# Mutating a nanobody against 50S ribosomal protein L18

Target, 50S ribosomal protein L18 from the Closterium peracerosum-strigosum-littorale complex: MARATKFVKPIVLSVFMSNRYIYAQVVHQPTAFTLASASSIEAPLRKSLTSTSDKIAATEVGKALASRMLDKQIGAVAFELGPTQMYHGKLKSLLDALTGSGVKLL

Starting nanobody, numbered sequentially along the chain: QVQLVESGGRLVQTGGSLRLSCAASGDTDGIYGMGWFRQAPGKEREFVAAITWSEDDKYYADSVAGRFTISRDNAKNTVALQMNSLKPEDTAIYYCAAALRGPGGRYKQYWGQGTQVTVSS

The predicted pose of the binder on its target:
């Protein structure tokens, strides 16, 4: 692969969750650019959500993110748990929706 | 705050060439990278090219690799996109972008207002 031809392995997923919303972004680490993102409080998702911060919201964020990634031909993303994160609950719901929609976690 | 101003977008014929430029101003010390995205009518904004701020590493979307070249001028806080062998599918509004890492590890991205590139057959 030449440096000029495509994205490579340093595409990572960052997930931010609070009492009020869920936000996920796919970042090209060397440049810090966000290549795709989704939020439970953006208009397309918020209109169909009862809560913007529960497991259902997390699932919808994961589905939306996957759709946007695949539309941009990004089929895989690396993910590592943050210091305070566990693979459980809302995070698990988001990640399972992402992979269930066709994106590979590395 | 970072402000980005693009220039250079215009109408060109298929096979032609065009150079876009983007100047960054404001609180530029925290920039990790700069680059270009584009948005065609009815489509989402997509990545085109990026360059790292300190190491001059360059990254391109597959659809433009070999045809577009990104470069930067540290002294002027500018990035440029040389676009060669233009095709009608390159028609889009081209946005300059700068990426910074904010407090709490969340990445933040600044956008210019865009410059229209139209490639006619």
């Amino acid at each position: 692969m030449a440096r000029a031809t495509k994205f490579v392995k340093p595409i990572v997923l960052s997930v931010f969750m609070s009492n009020r919303y869920i936000y996920a972004q796919v970042v090209h680490q060397p440049t810090a650019f966000t290549l795709a993102s989704a939020s439970s409080i953006e208009a397309p998702l918020r209109k169909s959500l009862t809560s913007t911060s529960d497991k259902i919201a997390a699932t919808e964020v994961g589905k939306a993110l996957a759709s946007r990634m695949l539309d941009k031909q990004i089929g895989a993303v690396a993910f590592e748990l943050g210091p305070t994160q566990m693979y459980h609950g809302k995070l698990k719901s988001l990640l399972d929706a992402l992979t269930g929609s066709g994106v590979k976690l590395l | 705050q970072v402000q980005l101003v693009e220039s250079g977008g215009r109408l060109v014929q298929t096979g032609g060439s065009l150079r876009l430029s983007c100047a960054a101003s404001g609180d530029t010390d925290g920039i990790y990278g700069m680059g270009w995205f584009r948005q065609a009518p009815g489509k989402e904004r997509e990545f085109v090219a990026a360059i790292t701020w300190s190491e001059d590493d360059k990254y391109y979307a597959d659809s433009v690799a070999g045809r577009f070249t990104i470069s930067r001028d540290n002294a002027k806080n500018t990035v440029a996109l040389q676009m060669n062998s233009l095709k009608p599918e390159d028609t889009a509004i081209y946005y300059c972008a700068a990426a910074l890492r904010g407090p709490g590890g969340r990445y933040k991205q600044y956008w210019g207002q865009g410059t229209q590139v139209t490639v006619s057959s």

All structures here were predicted, and every statement about binding was computed from them rather than measured.

1. The first candidate, T52Y+Y107Q, had much lower predicted affinity than the starting nanobody. T52 in CDR2 had rested against target P30, and Y107 in CDR3 against target V27 and A32. The candidate could not be placed reliably on the target. Added bulk beside the proline or the loss of an aromatic ring from a nonpolar patch could have been responsible.

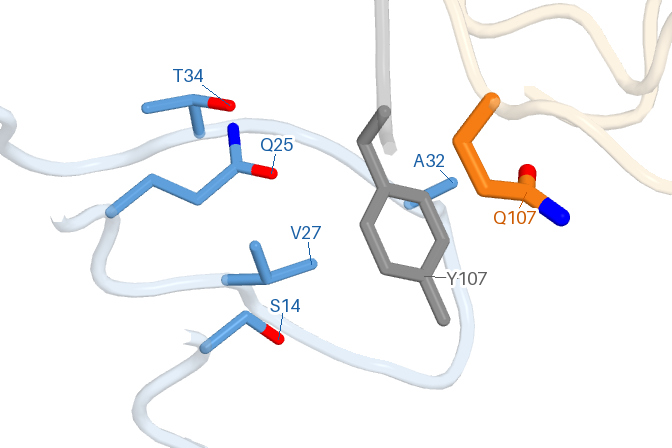
Y107Q near target V27, A32 and T34, with the old side chain in gray, the new one in orange and target residues in blue, as in all the close-ups. These views use one predicted model apiece and draw its polar contacts as dashes; a bond that most other predictions lack is treated as absent in the text.

2. Y59Q was predicted to impair binding. The CDR2 tyrosine had lain against target H28, P30 and T31, and with glutamine there the binding mode became uncertain. A broad ring probably covered this meeting of strand and loop better than a flexible polar side chain could.

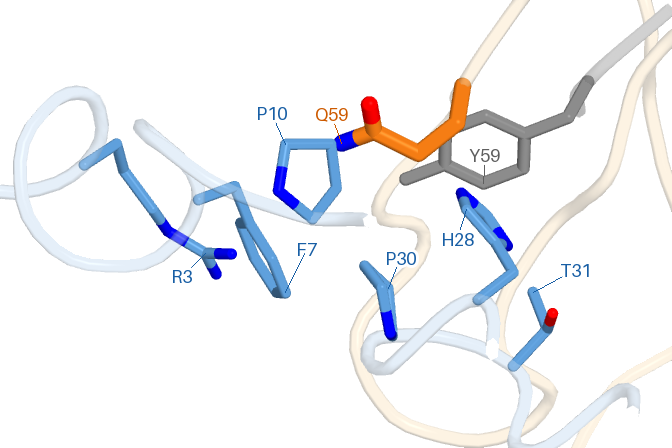
Y59Q with target H28, P30 and T31.

3. With G35Y+A50G, predicted affinity decreased sharply. G35 in CDR1 had just grazed target F33, while A50 in CDR2 had contacted both F33 and T31. No dependable complex emerged. Tyrosine may have filled space that the target's phenylalanine needed, while glycine removed a methyl group from its surroundings.

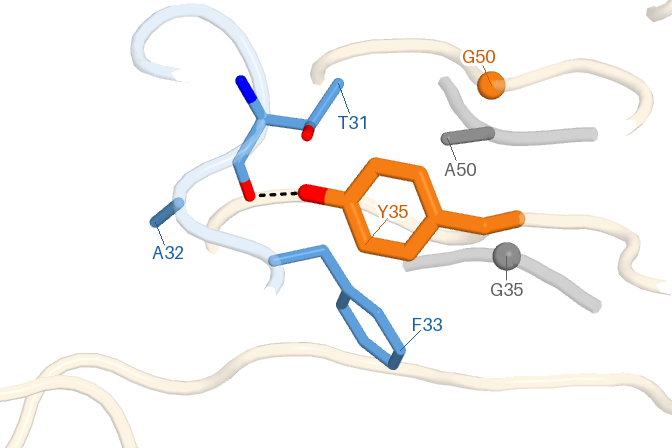
G35Y+A50G beside target T31, A32 and F33.

4. A97H+A99D made the modelled interaction far weaker. Both CDR3 alanines had touched target F33, and A99 had also met target A32. The candidate's position was unresolved, but larger, polar side chains seemed a poor match for this nonpolar site. Burying an aspartate without a charged partner is usually costly.

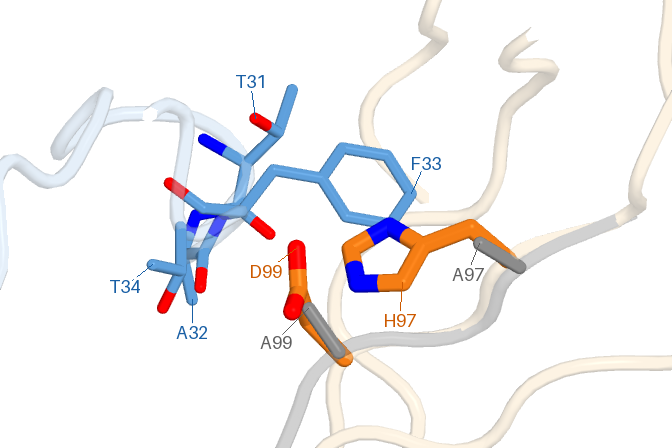
A97H+A99D around target A32 and F33.

5. For A98V+Y107F, predicted affinity was higher. Position 98 in CDR3 remained marginal to target F33, and F107 kept the tyrosine's contact with target A32 but not with V27. Binder Y32 gained contact with target T31, while binder R106 lost its packing against target F16 and Y23. Dropping a hydroxyl may have suited the nonpolar A32, but the contacts did not clearly explain the gain or divide the credit. This became the best design so far, and both mutations were carried forward.

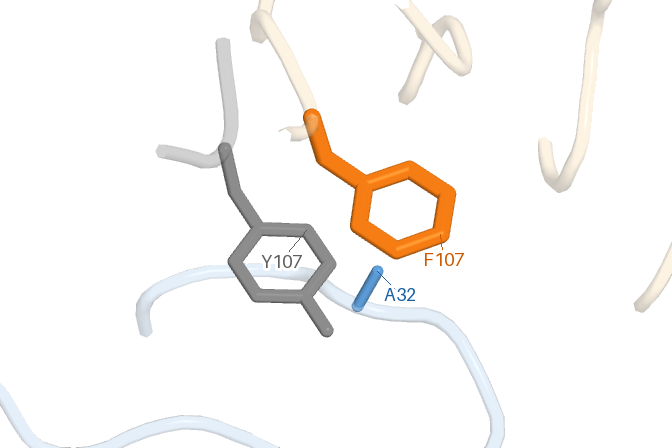
Y107F next to target A32.

6. T52F+Y59E was predicted to impair binding severely. In the best design so far, T52 only brushed target P30 and T31, whereas Y59 lay firmly against those residues and H28. The model found no convincing arrangement for the candidate. Losing the ring at 59 had already been unfavorable, although phenylalanine at 52 may have added to the cost.

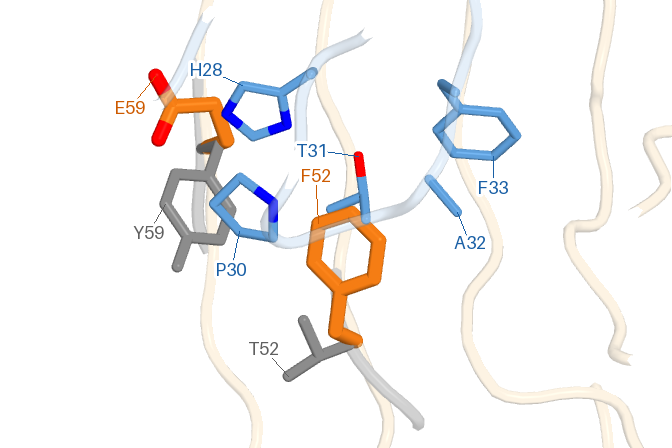
T52F+Y59E near target H28, P30 and T31.

7. Predicted affinity fell steeply with G33L. This CDR1 glycine had made only glancing contact with target F33, yet replacing it was enough to leave the complex poorly defined. Glycine probably provided clearance for the target loop, or allowed a backbone shape that leucine disfavored. Sparse contact did not necessarily mean spare room.

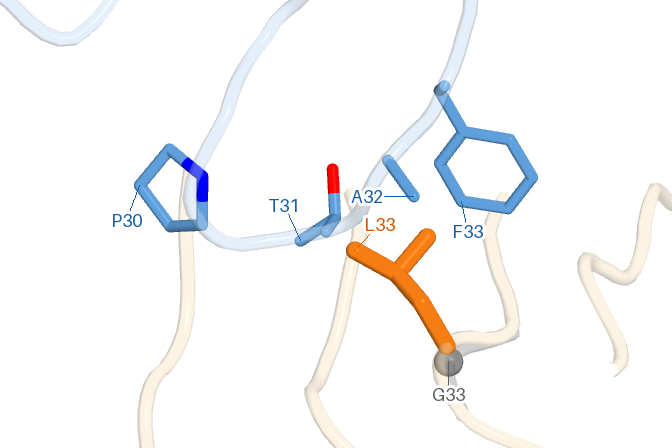
G33L beside the target loop from P30 to F33.

8. Y32D left predicted affinity essentially unchanged. In CDR1, aspartate kept the tyrosine's contact with target A32 but lost T31. Meanwhile, binder G33 formed a backbone-to-backbone hydrogen bond with target T31, binder R101 bonded to the backbone of target Q29, and binder R106 regained target Y23. These gains may have offset the missing ring. The mutation was not kept.

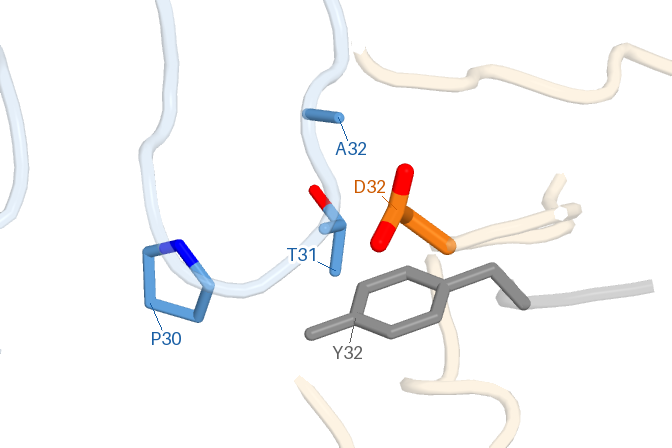
Y32D with target P30, T31 and A32.

9. With Y32H+T52R, the modelled interaction became much stronger. H32 kept the contact with target T31, gave up A32 and formed a hydrogen bond to the backbone of target P30. Where threonine had hardly reached the loop, R52 lay against target F7 and P30 and also bonded to the P30 backbone. Framework residues E44 and E46 gained packing against target K72. Both new side chains can donate hydrogen bonds, which plausibly suited the proline's carbonyl, though neither was tested alone. The pair joined A98V+Y107F in the best design so far.

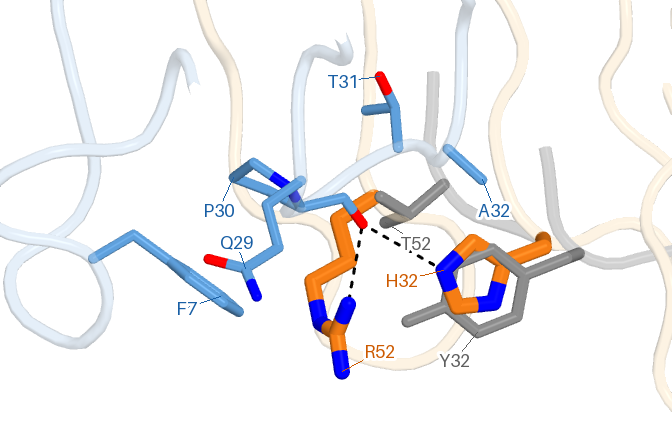
Y32H+T52R around target F7, P30 and T31.

10. A50S+A97L brought a large decrease in predicted affinity. S50 still met target T31 and F33, and L97 still met F33; only the contact between binder E46 and target K72 disappeared. So little change did not account for the size of the drop. A hydroxyl in nonpolar surroundings, or a leucine crowding the target's ring, might have worsened the fit.

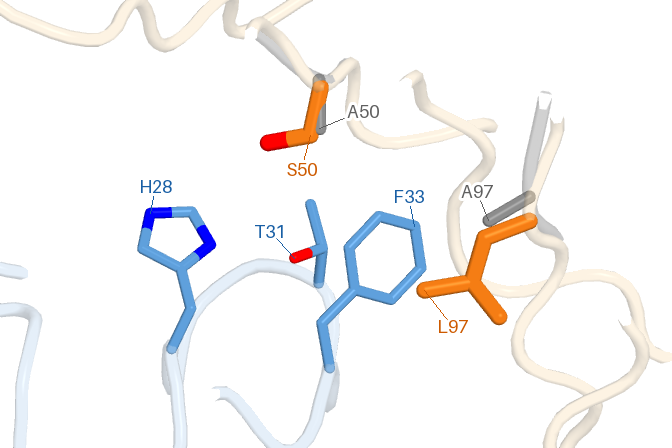
A50S+A97L near target T31 and F33.

11. Predicted affinity was far lower for G33H+F107V. G33 had skimmed target T31 and F33, and F107 had covered target A32. The candidate had no trustworthy placement. Histidine may have obstructed the loop as leucine seemed to, while the shorter valine may have left A32 uncovered.

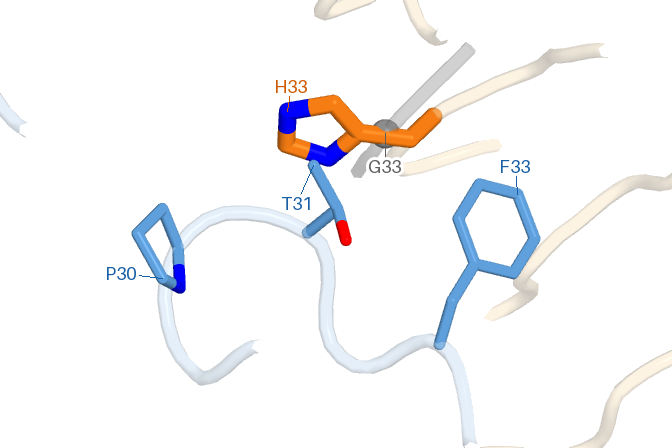
G33H with target P30, T31 and F33.

12. A50F+Y59F greatly weakened the modelled interaction, and the docking became uncertain. A50 had sat against target T31 and F33, and Y59 had by then extended its contacts to target R3 and A4 alongside H28, P30 and T31. A ring in place of the small alanine seemed likely to cause crowding, but a cost from removing the tyrosine hydroxyl could not be excluded.

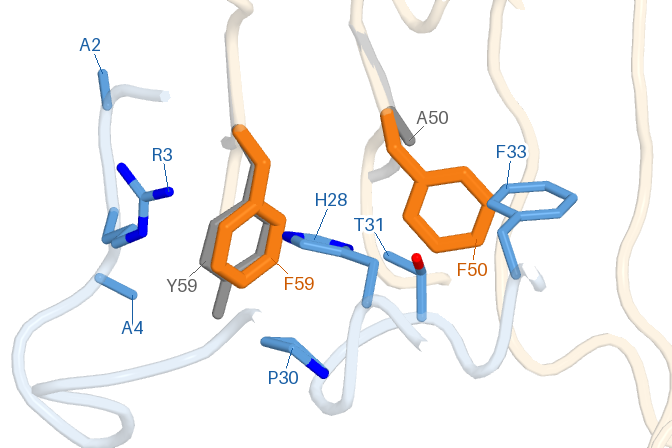
A50F+Y59F among target R3, H28, P30, T31 and F33.

13. I51R+Y59Q was predicted to impair binding heavily. I51 in CDR2 had been peripheral to target T31, while Y59 had spanned the target's N-terminal segment and its P30 region. No reliable complex was obtained. Y59Q had been unfavorable alone, and because the isoleucine at 51 usually faces into a nanobody's fold, arginine may also have disturbed CDR2.

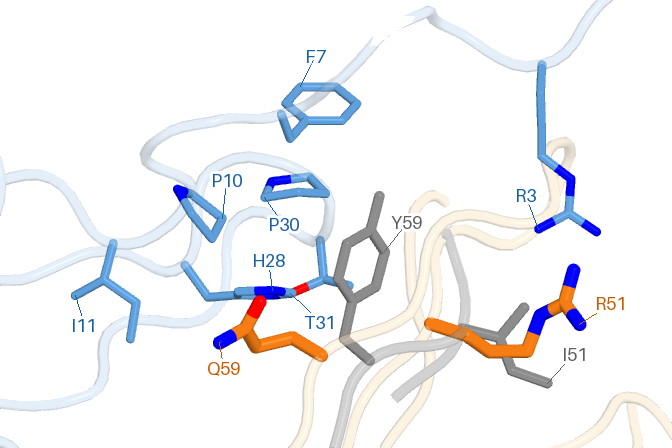
I51R+Y59Q near target R3, H28, P30 and T31.

14. For G33Y+E55D, predicted affinity decreased greatly, with no well-defined binding mode. G33 had lightly touched target T31 and F33, and E55 in CDR2 had formed a salt bridge with target K6. Aspartate kept the charge but shortened its reach. Tyrosine at 33 fitted the pattern of bulky side chains faring poorly there, although the two effects were not separated.

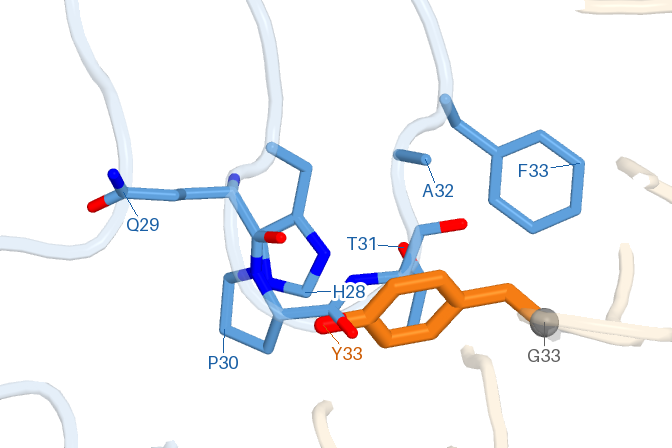
G33Y beside target P30, T31, A32 and F33.

15. R52Y+Q109L gave much lower predicted affinity and an unresolved complex. R52 had contacted target F7 and bonded to the P30 backbone, while Q109 in CDR3 had lain against target F33 and bonded to the T34 backbone. Leucine's side chain cannot form hydrogen bonds, and tyrosine differs from arginine in shape and charge, so both polar anchors may have been lost.

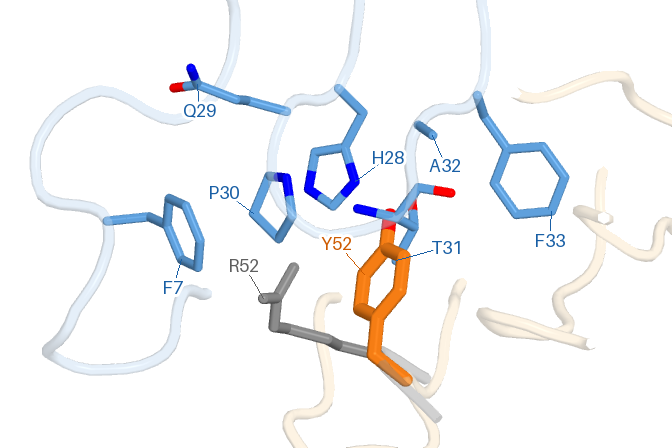
R52Y near target F7, P30 and T31.

16. The modelled interaction was weaker with R52Y+Y59H. Y52 still touched target P30 but lost F7 and the backbone hydrogen bond. H59 retained target R3, H28 and P30 while losing A4 and T31. Binder H32 picked up target A32, but the salt bridge from binder E44 to target K72 broke. The rings apparently preserved enough packing for a defined complex without replacing everything arginine and tyrosine had supplied.

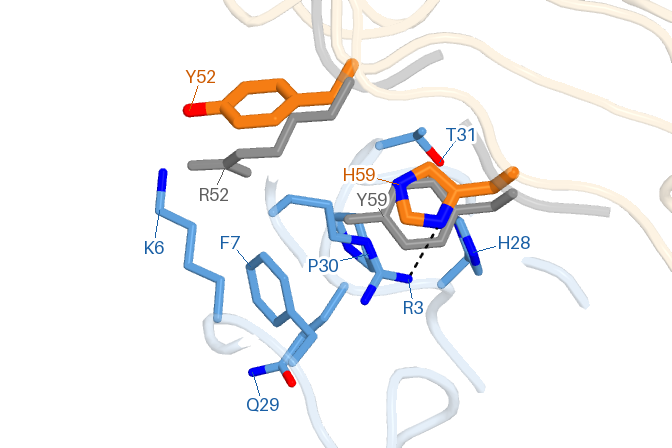
R52Y+Y59H with target R3, F7, H28, P30 and T31.

17. G35D was predicted to impair binding drastically. The glycine had been at the margin of target F33, and with aspartate the nanobody could no longer be positioned with confidence. Together with the earlier tyrosine candidate, this suggested that position 35 had little room for a side chain, and a charge beside the target's ring may have compounded the problem.

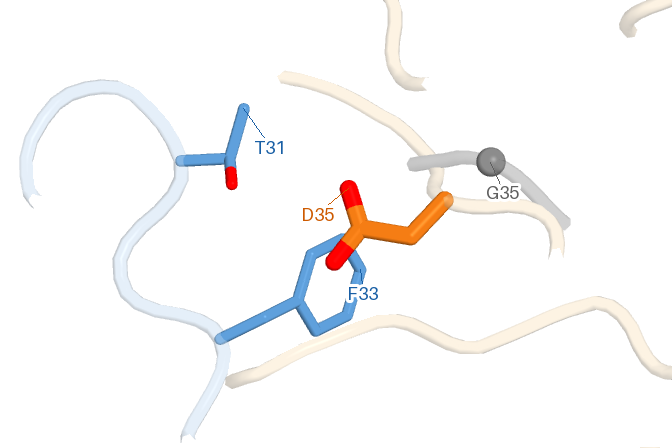
G35D next to target T31 and F33.

18. With V98Y+Q109M, predicted affinity was considerably lower. Y98 remained peripheral to target F33, and M109 contacted target F33 and T34 but lacked the hydrogen bond to the T34 backbone. Binder H32 lost its P30 bond and T31 contact, and binder R45 lost a backbone hydrogen bond to target K72. New contacts from binder G33 to target T31, F47 to target F33 and R106 to target F16 apparently did not compensate.

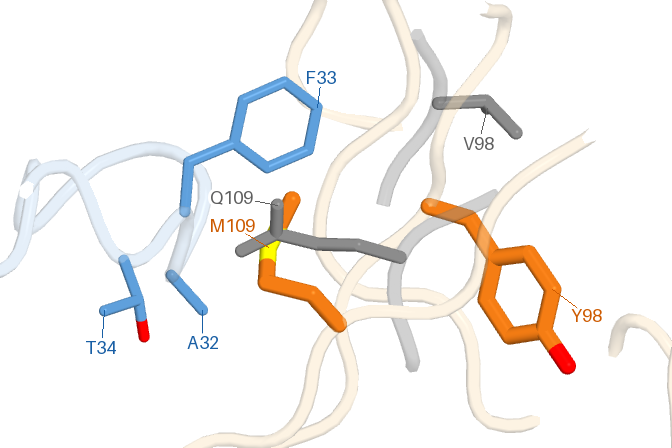
V98Y+Q109M around target A32, F33 and T34.

19. Q109E increased predicted affinity. Glutamate, nearly the same shape as glutamine, kept both the contact with target F33 and the hydrogen bond to the T34 backbone. Elsewhere, binder E44 lost its salt bridge with target K72 and binder Y59 lost target T31, so the contacts did not explain the gain. A carboxylate might simply have been a better acceptor for a backbone NH. The mutation was kept.

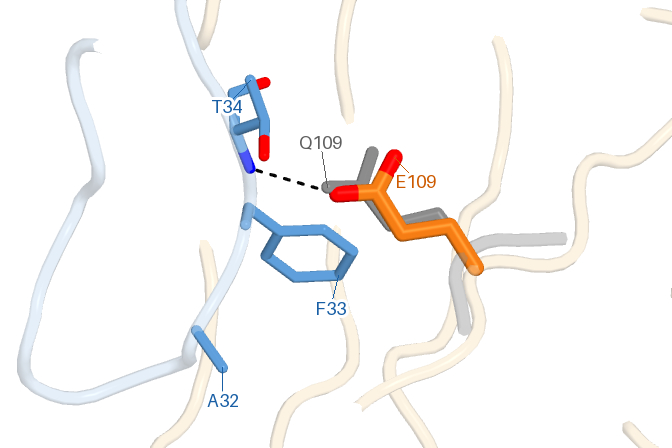
Q109E with target A32, F33 and T34.

The best design overall carried Y32H+T52R+A98V+Y107F+Q109E. Its interface was modelled with confidence, and its predicted affinity was much higher than that of the starting nanobody.

Final sequence: QVQLVESGGRLVQTGGSLRLSCAASGDTDGIHGMGWFRQAPGKEREFVAAIRWSEDDKYYADSVAGRFTISRDNAKNTVALQMNSLKPEDTAIYYCAVALRGPGGRFKEYWGQGTQVTVSS

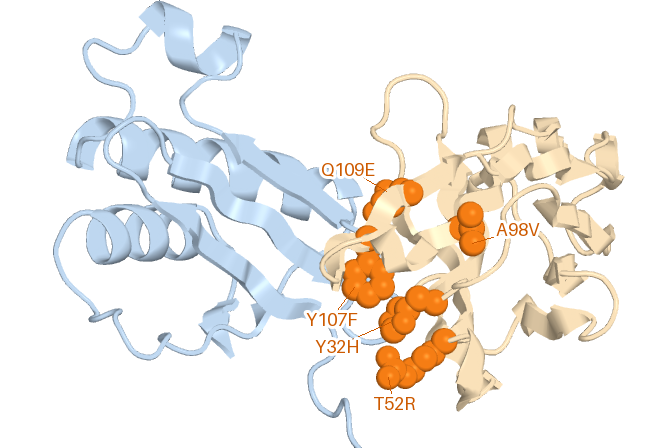
The final complex, with the target in pale blue, the binder in pale orange and the side chains that differ from the start as orange spheres.

The predictions favored a binder that enclosed the target's P30 to T34 loop and left room for its F33. Binder A50, A97 and A99 lined that space with small nonpolar side chains, G33 and G35 bordered it, and framework F37 and F47 supplied aromatic packing, F37 against target F33 and L35 and F47 against L35. Every candidate that put bulk or polarity at those glycines or alanines had far lower predicted affinity, although only G33L and G35D were tested singly.

Around that core, the predictions favored hydrogen bonds to the target's backbone: donors H32 and R52 for P30, and a glutamate at 109, ahead of glutamine, for T34. They also favored tyrosine at 59 against target H28 and P30, and phenylalanine at 107 against target A32, the latter introduced together with V98. The E44 salt bridge to target K72 appeared dispensable. The changes to avoid, by these predictions, were crowding target F33, replacing the tyrosine at 59, and trading the backbone hydrogen bonds for nonpolar contact.